Researcher: How does a nanobody grip a surface that mixes acidic side chains, which are costly to pull out of water, with greasy methionines? The target is the bacterial response regulator TmoT.

Target sequence: MSEEIDIEIVDDDESLCRALARLLRAAGYRNIHQSNSAEDFLLAAGRRNPSLLILDVRLPGMSGIDLLEHLRSTGSRIPVVLISSHDEELRRARDMHYDPVAFLSKPFEERDLLSVIHSINP

Starting nanobody: QVQLVESGGGLVQPGRSLRLSCAASGYISPDHGRAWYRQAPGKQRELVASIYGSGYTLYADSVKGRFTISRDNGKNTVYLQMNSLKPEDTAVYYCNVPARDYWGQGTQVTVSS

Modelled complex:
């Protein structure tokens, strides 16, 4: 059930993306894809149509918060896990009310990531 | 509730410029983005330009290089500078605050010889 959802990771740090994908696969998620920028994600989104987005705030060009705002403005309600190493960025994003969204501070443990995913992906 | 009022539309010849303004009647967080949409008769409303809270801008391919979105947070106003206007730019232009689903009433832009 949870293993059948399509997860997209949007982060320009390829090493982190590989680590996240490995962690998610160990937890039983099988459909994991990656985009290295928000712009690349937008180009690919029509083909993949992911059911969950793991989104880093700091990206080259369009930021993760900009992408989240864009998605909501175009009617997308894809659940988003927004990650950042800067708590102030998460606090500002929380105040923008772009639900469904959950927040995860870096660094995080495997259990924190999985807990957040379960909280936002019914 | 916050009202959005567009102004600056009109009838112009091809190749000319117009500047649209959209003023808000109340407070809108500078962290929220602004957008311009347009709708020509018989067509679906389409996104023309967006400016996000970070200042990042996004444009429809049909207007890239000709249109510029900007904002003045102090005046709670967003602008659309439209250069090198073409007949296919003829439409009602709407400003929008996506995060709050606020829409203006629209301003007509007509480009005709």
């Amino acid at each position: 059930m949870s293993e059948e959802i399509d997860i997209e990771i949007v982060d320009d740090d390829e090493s982190l993306c590989r680590a996240l994908a490995r962690l998610l696969r160990a937890a039983g998620y099988r459909n994991i894809h990656q985009s290295n920028s928000a712009e690349d994600f937008l180009l690919a989104a029509g083909r993949r149509n992911p059911s969950l987005l793991i989104l880093d705030v700091r990206l080259p060009g369009m930021s993760g918060i900009d992408l989240l705002e864009h998605l909501r403005s175009t009617g997308s309600r894809i659940p988003v896990v927004l990650i950042s190493s800067h708590d102030e960025e998460l606090r500002r994003a929380r105040d923008m009310h772009y639900d469904p969204v959950a927040f995860l501070s870096k660094p995080f443990e495997e259990r924190d990531l999985l807990s957040v995913i379960h909280s936002i992906n019914p | 509730q916050v009202q959005l009022v567009e102004s600056g539309g009109g009838l112009v010849q091809p190749g000319r410029s117009l500047r649209l303004s959209c003023a808000a009647s109340g407070y809108i967080s500078p962290d929220h983005g602004r957008a311009w949409y347009r709708q020509a008769p018989g067509k679906q409303r389409e996104l023309v330009a967006s400016i996000y809270g970070s200042g990042y801008t996004l444009y429809a391919d049909s207007v890239k290089g000709r249109f510029t979105i900007s904002r003045d947070n102090g005046k709670n106003t967003v602008y659309l500078q439209m250069n090198s206007l073409k007949p296919e730019d003829t439409a009602v232009y709407y400003c929008n605050v996506p995060a709050r689903d606020y829409w203006g009433q629209g301003t007509q832009v007509t480009v005709s010889s």

Modeller: Polar groups need partners, and nonpolar ones need cover. All structures and outcomes here are computed, not measured. Numbering runs sequentially along each chain, without an antibody scheme, and mutations are always in the binder.

Researcher: Tyr56 in CDR2 hydrogen-bonds to target Glu39 and rests on Gly61 and Met62. Would Tyr56→Arg help or hurt the interaction?

Modeller: Hurt, badly, in the prediction. No reliable binding mode emerges. Arginine could pair with target Glu39, but probably cannot replace the ring's flat packing.

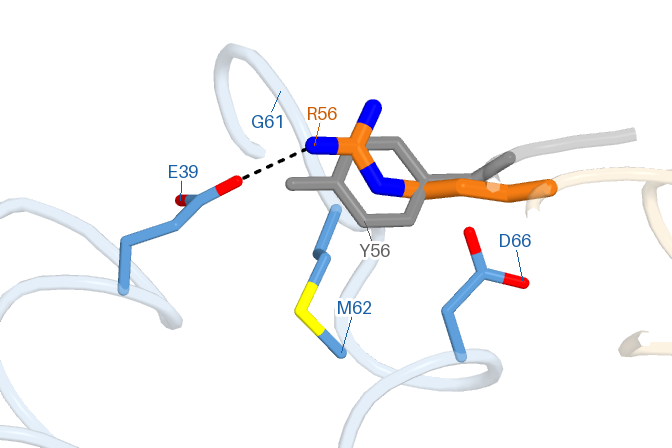
Tyr56→Arg near target Glu39, Gly61 and Met62, with the old side chain gray, the new orange and target residues blue. These views use one predicted model apiece and draw its polar contacts as dashes; the description keeps to bonds found in a majority of the models.

Researcher: Gly53 in CDR2 only grazes target Asp66 and Glu69. Does Gly53→Tyr favour or disfavour binding?

Modeller: It favours predicted binding and becomes the running best. The tyrosine lies against target Ile65, Arg92 and Met96 and hydrogen-bonds to Arg92, while its backbone bonds to Asp66 and Glu69. The ring likely fills space that glycine leaves empty.

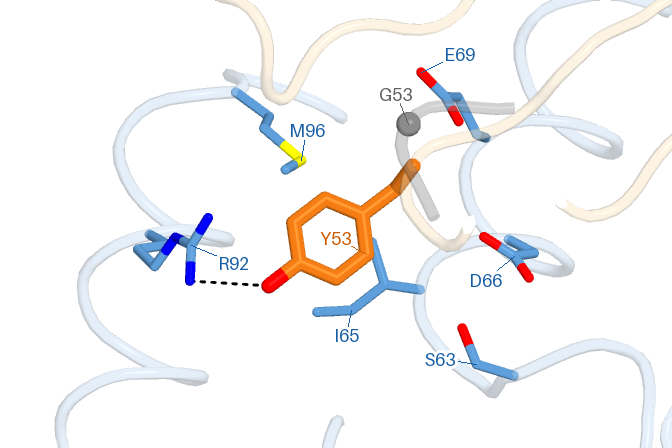
Gly53→Tyr with target Ile65, Asp66, Glu69, Arg92 and Met96.

Researcher: Tyr52 in CDR2 contacts target Met62, Asp66, Glu69 and His70, hydrogen-bonding to the histidine. Would you expect Tyr52→Asn to help engagement?

Modeller: No, it should hinder it severely. The model finds no convincing placement. Asparagine is presumably too short to span those residues.

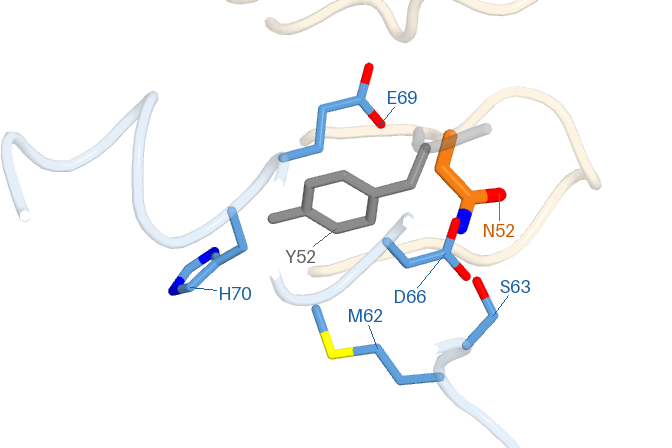
Tyr52→Asn laid onto the earlier pose, beside target Met62, Asp66, Glu69 and His70.

Researcher: Would Tyr56→Leu help or hurt, replacing the ring that meets target Glu39, Gly61 and Met62?

Modeller: It is predicted to hurt greatly, leaving the complex uncertain. Hydrophobicity alone seems insufficient, perhaps because a branched chain fits poorly against this target loop.

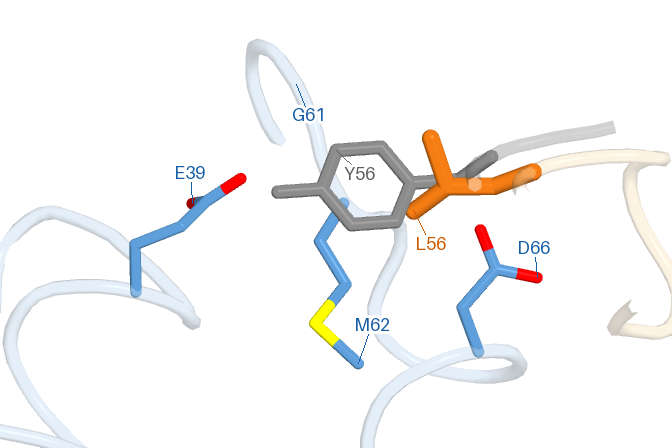
Tyr56→Leu beside target Glu39, Gly61 and Met62.

Researcher: Tyr53 covers target Ile65, Arg92 and Met96, and Ala99 in CDR3 touches target Tyr98. Comment on Tyr53→Trp + Ala99→Glu.

Modeller: The pair disfavours modelled binding. Both keep their packing partners, but the hydrogen bond to target Arg92 goes, as does binder His32's contact with target Met96. Extra bulk or the new charge could be responsible.

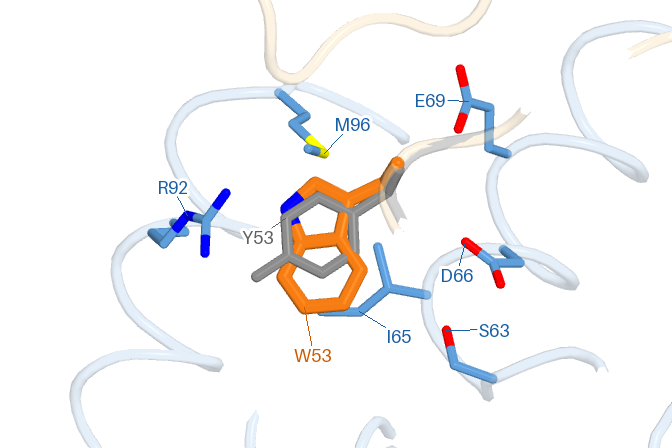
Tyr53→Trp near target Ile65, Arg92 and Met96.

Researcher: Asp31 in CDR1 forms a salt bridge with target Arg92 and touches Met96, while binder Tyr56 meets target Glu39, Gly61 and Met62. Should Asp31→Tyr + Tyr56→Ser help?

Modeller: No, it should hinder engagement. Tyr31 leans on target Arg92 without the charge pairing, and Ser56 bonds to the backbone of target Gly61 and Met62. Binder Leu58 gains contacts, but Tyr53 loses its backbone bonds and target Ile65. Either mutation may be responsible.

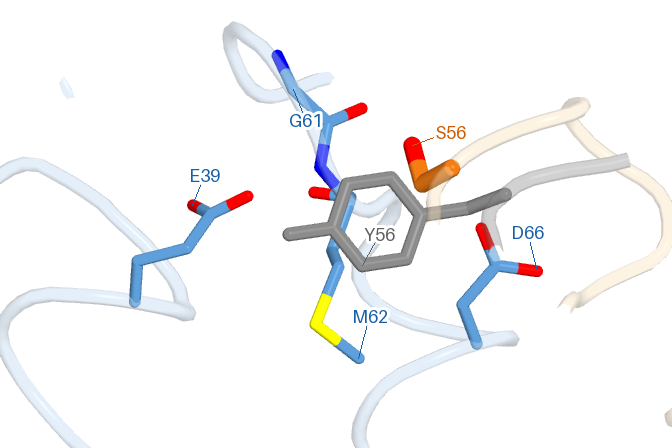
Tyr56→Ser beside target Glu39, Gly61 and Met62.

Researcher: Ser54 in CDR2 hydrogen-bonds to target Asp66 through both side chain and backbone. Would Ser54→Gly help or hurt?

Modeller: Hurt, heavily, by prediction, with no dependable pose. Glycine removes a partner for the carboxylate and may also loosen the loop.

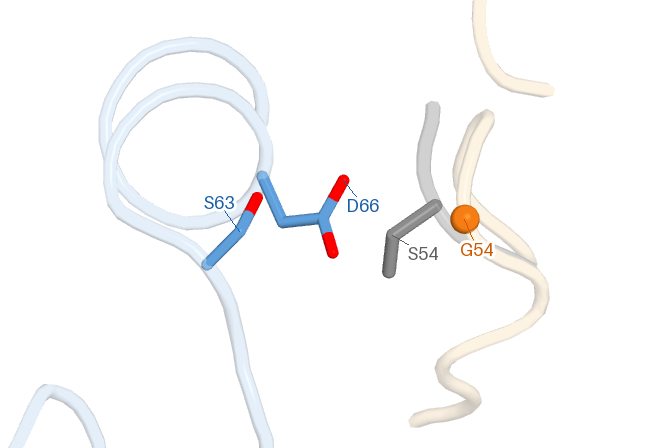
Ser54→Gly beside target Ser63 and Asp66.

Researcher: Tyr53 hydrogen-bonds to target Arg92 besides packing there. Does Tyr53→Phe favour or disfavour binding?

Modeller: It does neither in the model, so tyrosine stays. Phenylalanine loses that bond but keeps the packing and backbone bonds, suggesting the ring matters more than the hydroxyl.

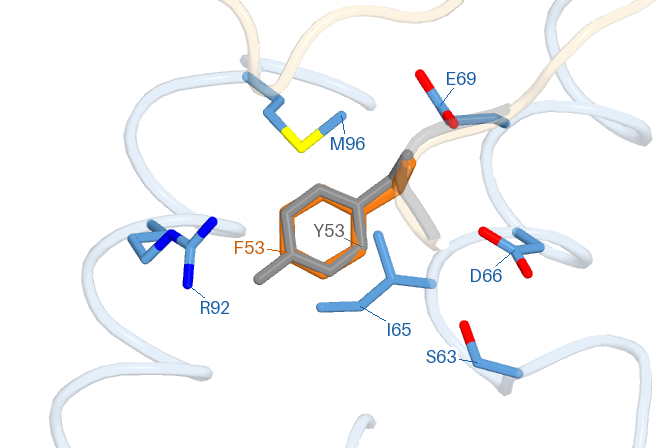
Tyr53→Phe with target Ile65, Arg92 and Met96.

Researcher: Tyr53 sits on target Ile65, Arg92 and Met96, whereas Leu58 in CDR2 just brushes target His70. Would you expect Tyr53→Asn + Leu58→Ile to help?

Modeller: No, it should hinder engagement greatly. Ile58 reaches target Met62 and His70, but Asn53 makes hardly any contact, and binder Ser54 loses its backbone bond to target Asp66. The missing ring is the likelier cause, though it isn't isolated.

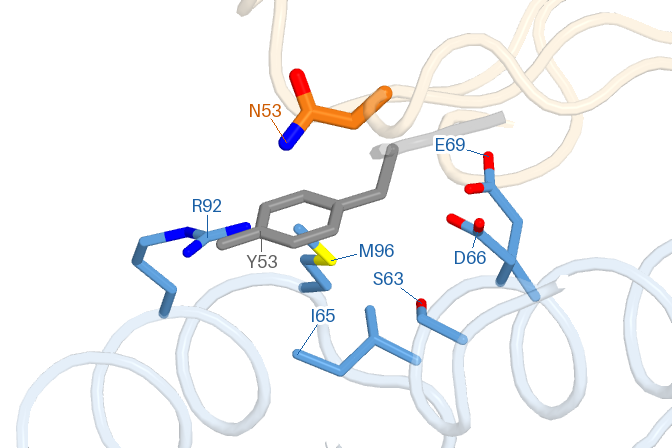
Tyr53→Asn near target Ile65, Asp66, Arg92 and Met96.

Researcher: Tyr52 hydrogen-bonds to target His70 and lies along Met62, Asp66 and Glu69. Would Tyr52→Phe help or hurt?

Modeller: Hurt, the prediction says. The ring keeps its neighbours, but the bond to target His70 disappears, and binder Tyr53 loses its backbone bonds and its contact with target Ile65. This hydroxyl may hold the whole loop in register.

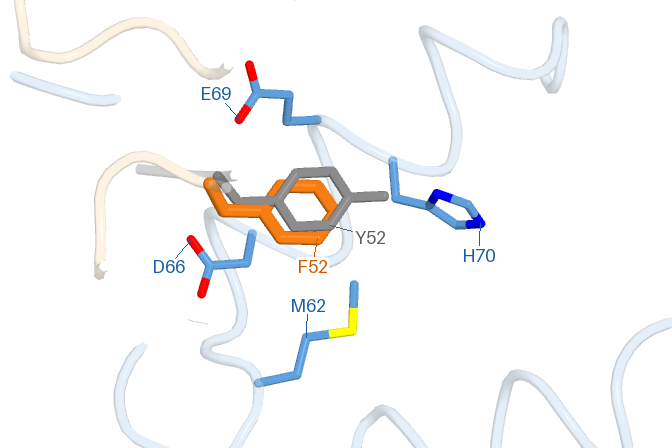
Tyr52→Phe with target Met62, Asp66, Glu69 and His70.

Researcher: Comment on Tyr53→Met + Tyr56→Lys. The first ring covers target Ile65, Arg92 and Met96, and the second Gly61 and Met62.

Modeller: It strongly disfavours predicted binding, and no credible arrangement appears. Flexible chains probably substitute poorly for rigid rings, though their effects can't be separated.

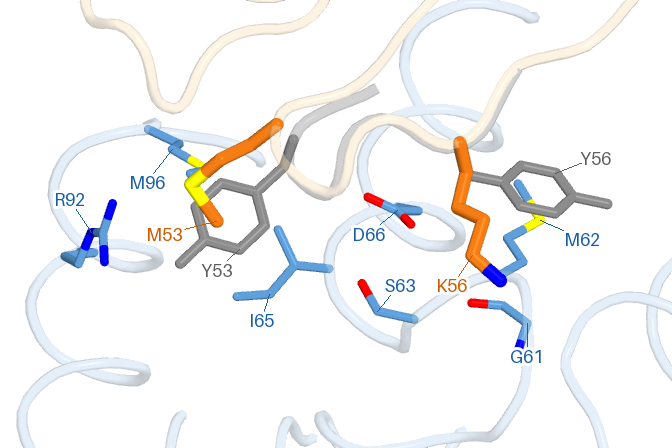
Tyr53→Met + Tyr56→Lys laid onto the earlier pose, near target Gly61, Met62, Ile65, Arg92 and Met96.

Researcher: In CDR1, Asp31 pairs with target Arg92, and Gly33's backbone bonds to target Glu69. Should Asp31→Pro + Gly33→Arg help?

Modeller: No, it should be a large setback. The model cannot place the binder with confidence. Proline removes the charge and constrains the backbone, while arginine may crowd a close approach.

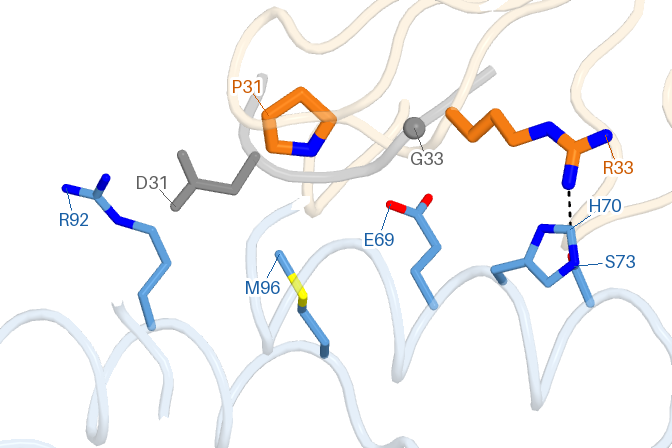
Asp31→Pro + Gly33→Arg near target Glu69, Arg92 and Met96.

Researcher: Pro98 in CDR3 rests on target Ser73. Would Pro98→Leu help or hurt?

Modeller: Help, as predicted, making this the running best. Leucine reaches target Glu69 as well as Ser73. Binder Ala99 gains contact with target Arg72, and binder His32 hydrogen-bonds to target Tyr98. Longer reach and a freer backbone may both contribute.

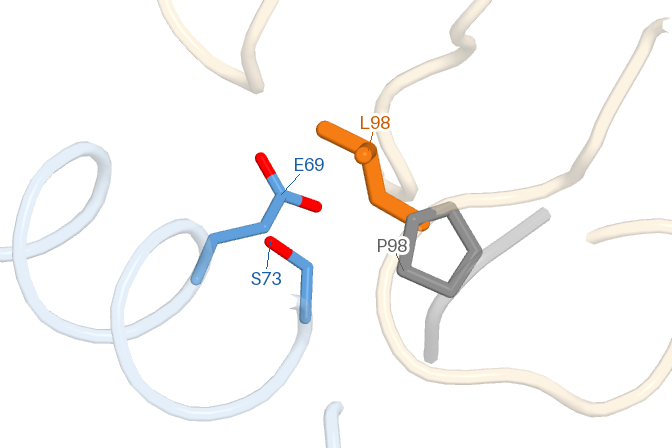
Pro98→Leu beside target Glu69 and Ser73.

Researcher: Ser29 in CDR1 has no lasting contact, and Tyr56 bonds to target Glu39 while lying on Gly61 and Met62. Does Ser29→Asn + Tyr56→Phe favour or disfavour binding?

Modeller: It favours computed binding, and both mutations carry forward. Asn29 hydrogen-bonds to the backbone of target Asp95. Phe56 gives up target Glu39 but still covers Gly61 and Met62. The new bond plausibly explains the gain, though neither mutation appears alone.

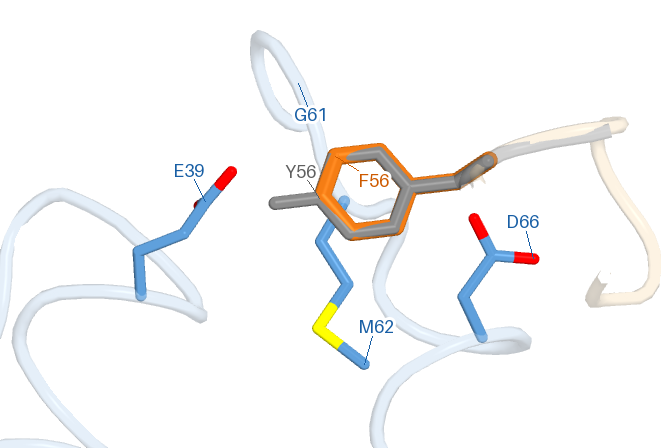
Tyr56→Phe near target Glu39, Gly61 and Met62.

Researcher: With Phe56 lying on target Gly61 and Met62, would you expect Phe56→Pro to help?

Modeller: No, it should hinder engagement sharply. Proline touches only target Met62, and even distant links vanish, including binder Asn29 to target Asp95 and binder Asp31's salt bridge. Losing the ring and constraining the backbone may shift the whole nanobody.

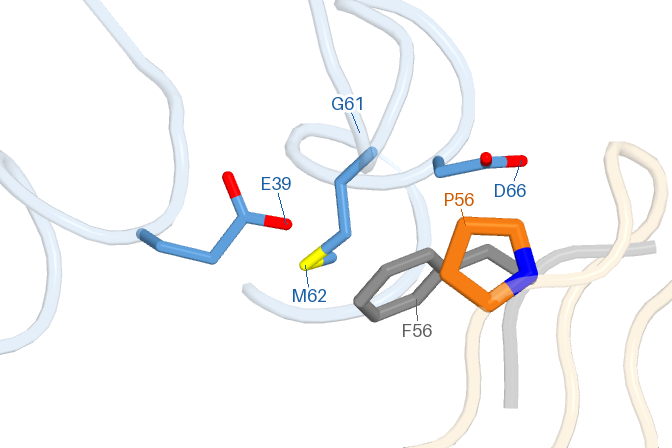
Phe56→Pro beside target Gly61 and Met62.

Researcher: Ser54 still bonds to target Asp66. Would Ser54→Gly help or hurt in the present running best?

Modeller: Again it is predicted to hurt greatly. Glycine makes no stable contact, and CDR1 loses its bonds to target Asp95 and Arg92. The intervening gains apparently cannot replace this anchor.

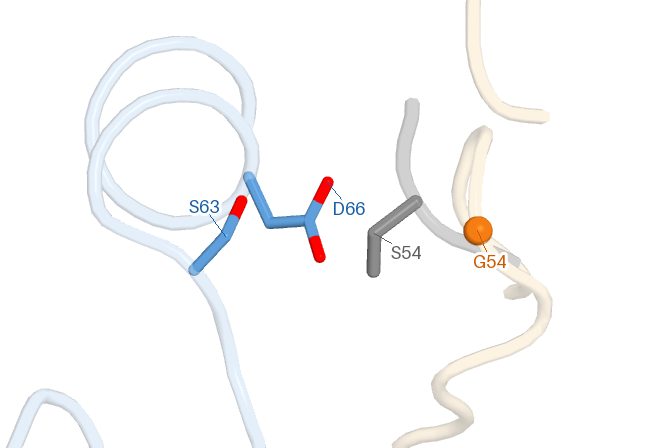
Ser54→Gly near target Ser63 and Asp66.

Researcher: His32 in CDR1 bonds to target Met96's backbone and packs against Met96 and Tyr98, while binder Phe56 covers target Gly61 and Met62. Comment on His32→Asn + Phe56→Tyr.

Modeller: It favours predicted binding and becomes the running best. Asn32 keeps its hold on target Met96 and hydrogen-bonds to target Tyr98, while Tyr56 restores the bond to target Glu39. Either polar contact could account for the gain.

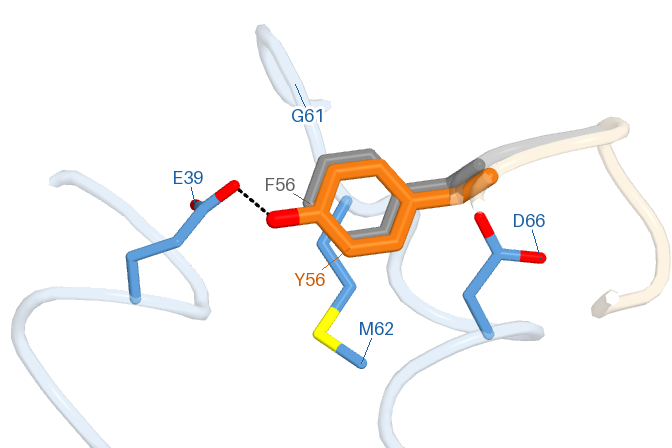
Phe56→Tyr with target Glu39, Gly61 and Met62.

Researcher: Would you expect Ser54→Arg to help, given the serine's bonds to target Asp66?

Modeller: No, it should hinder engagement. Arginine keeps the backbone bond and forms a salt bridge with target Glu89, but loses the side-chain bond to Asp66 and approaches target Arg58. That loss and the repulsion probably outweigh the new pairing.

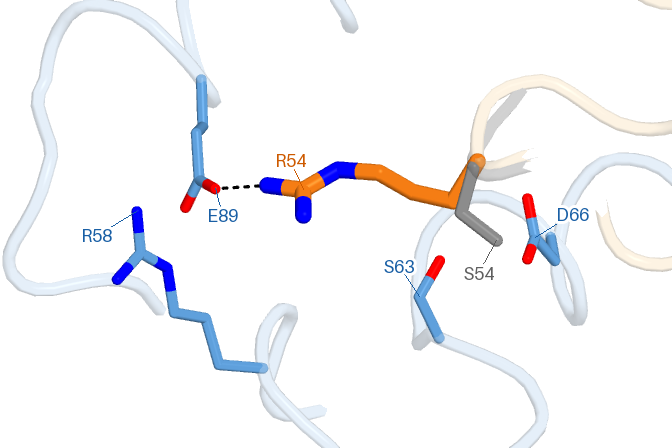
Ser54→Arg among target Arg58, Ser63, Asp66 and Glu89.

Researcher: Which design is best overall?

Modeller: The one carrying Ser29→Asn + His32→Asn + Gly53→Tyr + Pro98→Leu, with position 56 back at tyrosine. Its predicted binding is far better than the starting design's, and its modelled interface is confident.

Final sequence: QVQLVESGGGLVQPGRSLRLSCAASGYINPDNGRAWYRQAPGKQRELVASIYYSGYTLYADSVKGRFTISRDNGKNTVYLQMNSLKPEDTAVYYCNVLARDYWGQGTQVTVSS

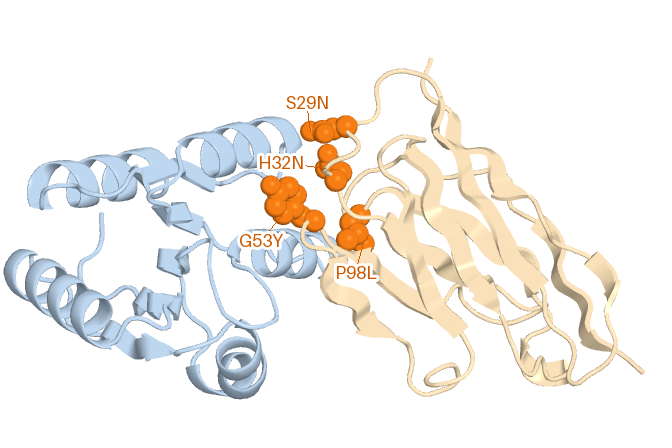
The final complex, with the target pale blue, the binder pale orange and side chains that differ from the start as orange spheres.

Researcher: So what does this target want from a binder?

Modeller: The predictions favour an aromatic CDR2 with a small polar anchor. Position 52 prefers tyrosine, whose hydroxyl reaches target His70. Position 53 takes tyrosine or phenylalanine over target Ile65, Arg92 and Met96. Position 54 wants serine for target Asp66, and position 56 wants a ring over target Gly61 and Met62.

Around that core, they favour leucine at 98 against target Glu69. The best design also keeps Asp31 paired with target Arg92 and Gly33 close to Glu69, and has asparagines at 29 and 32 bonding to the target's backbone, although these four are only tested alongside other mutations.

They argue against replacing the rings with small, branched or flexible side chains, putting glycine or arginine at 54, and adding positive charge simply because an acid is nearby.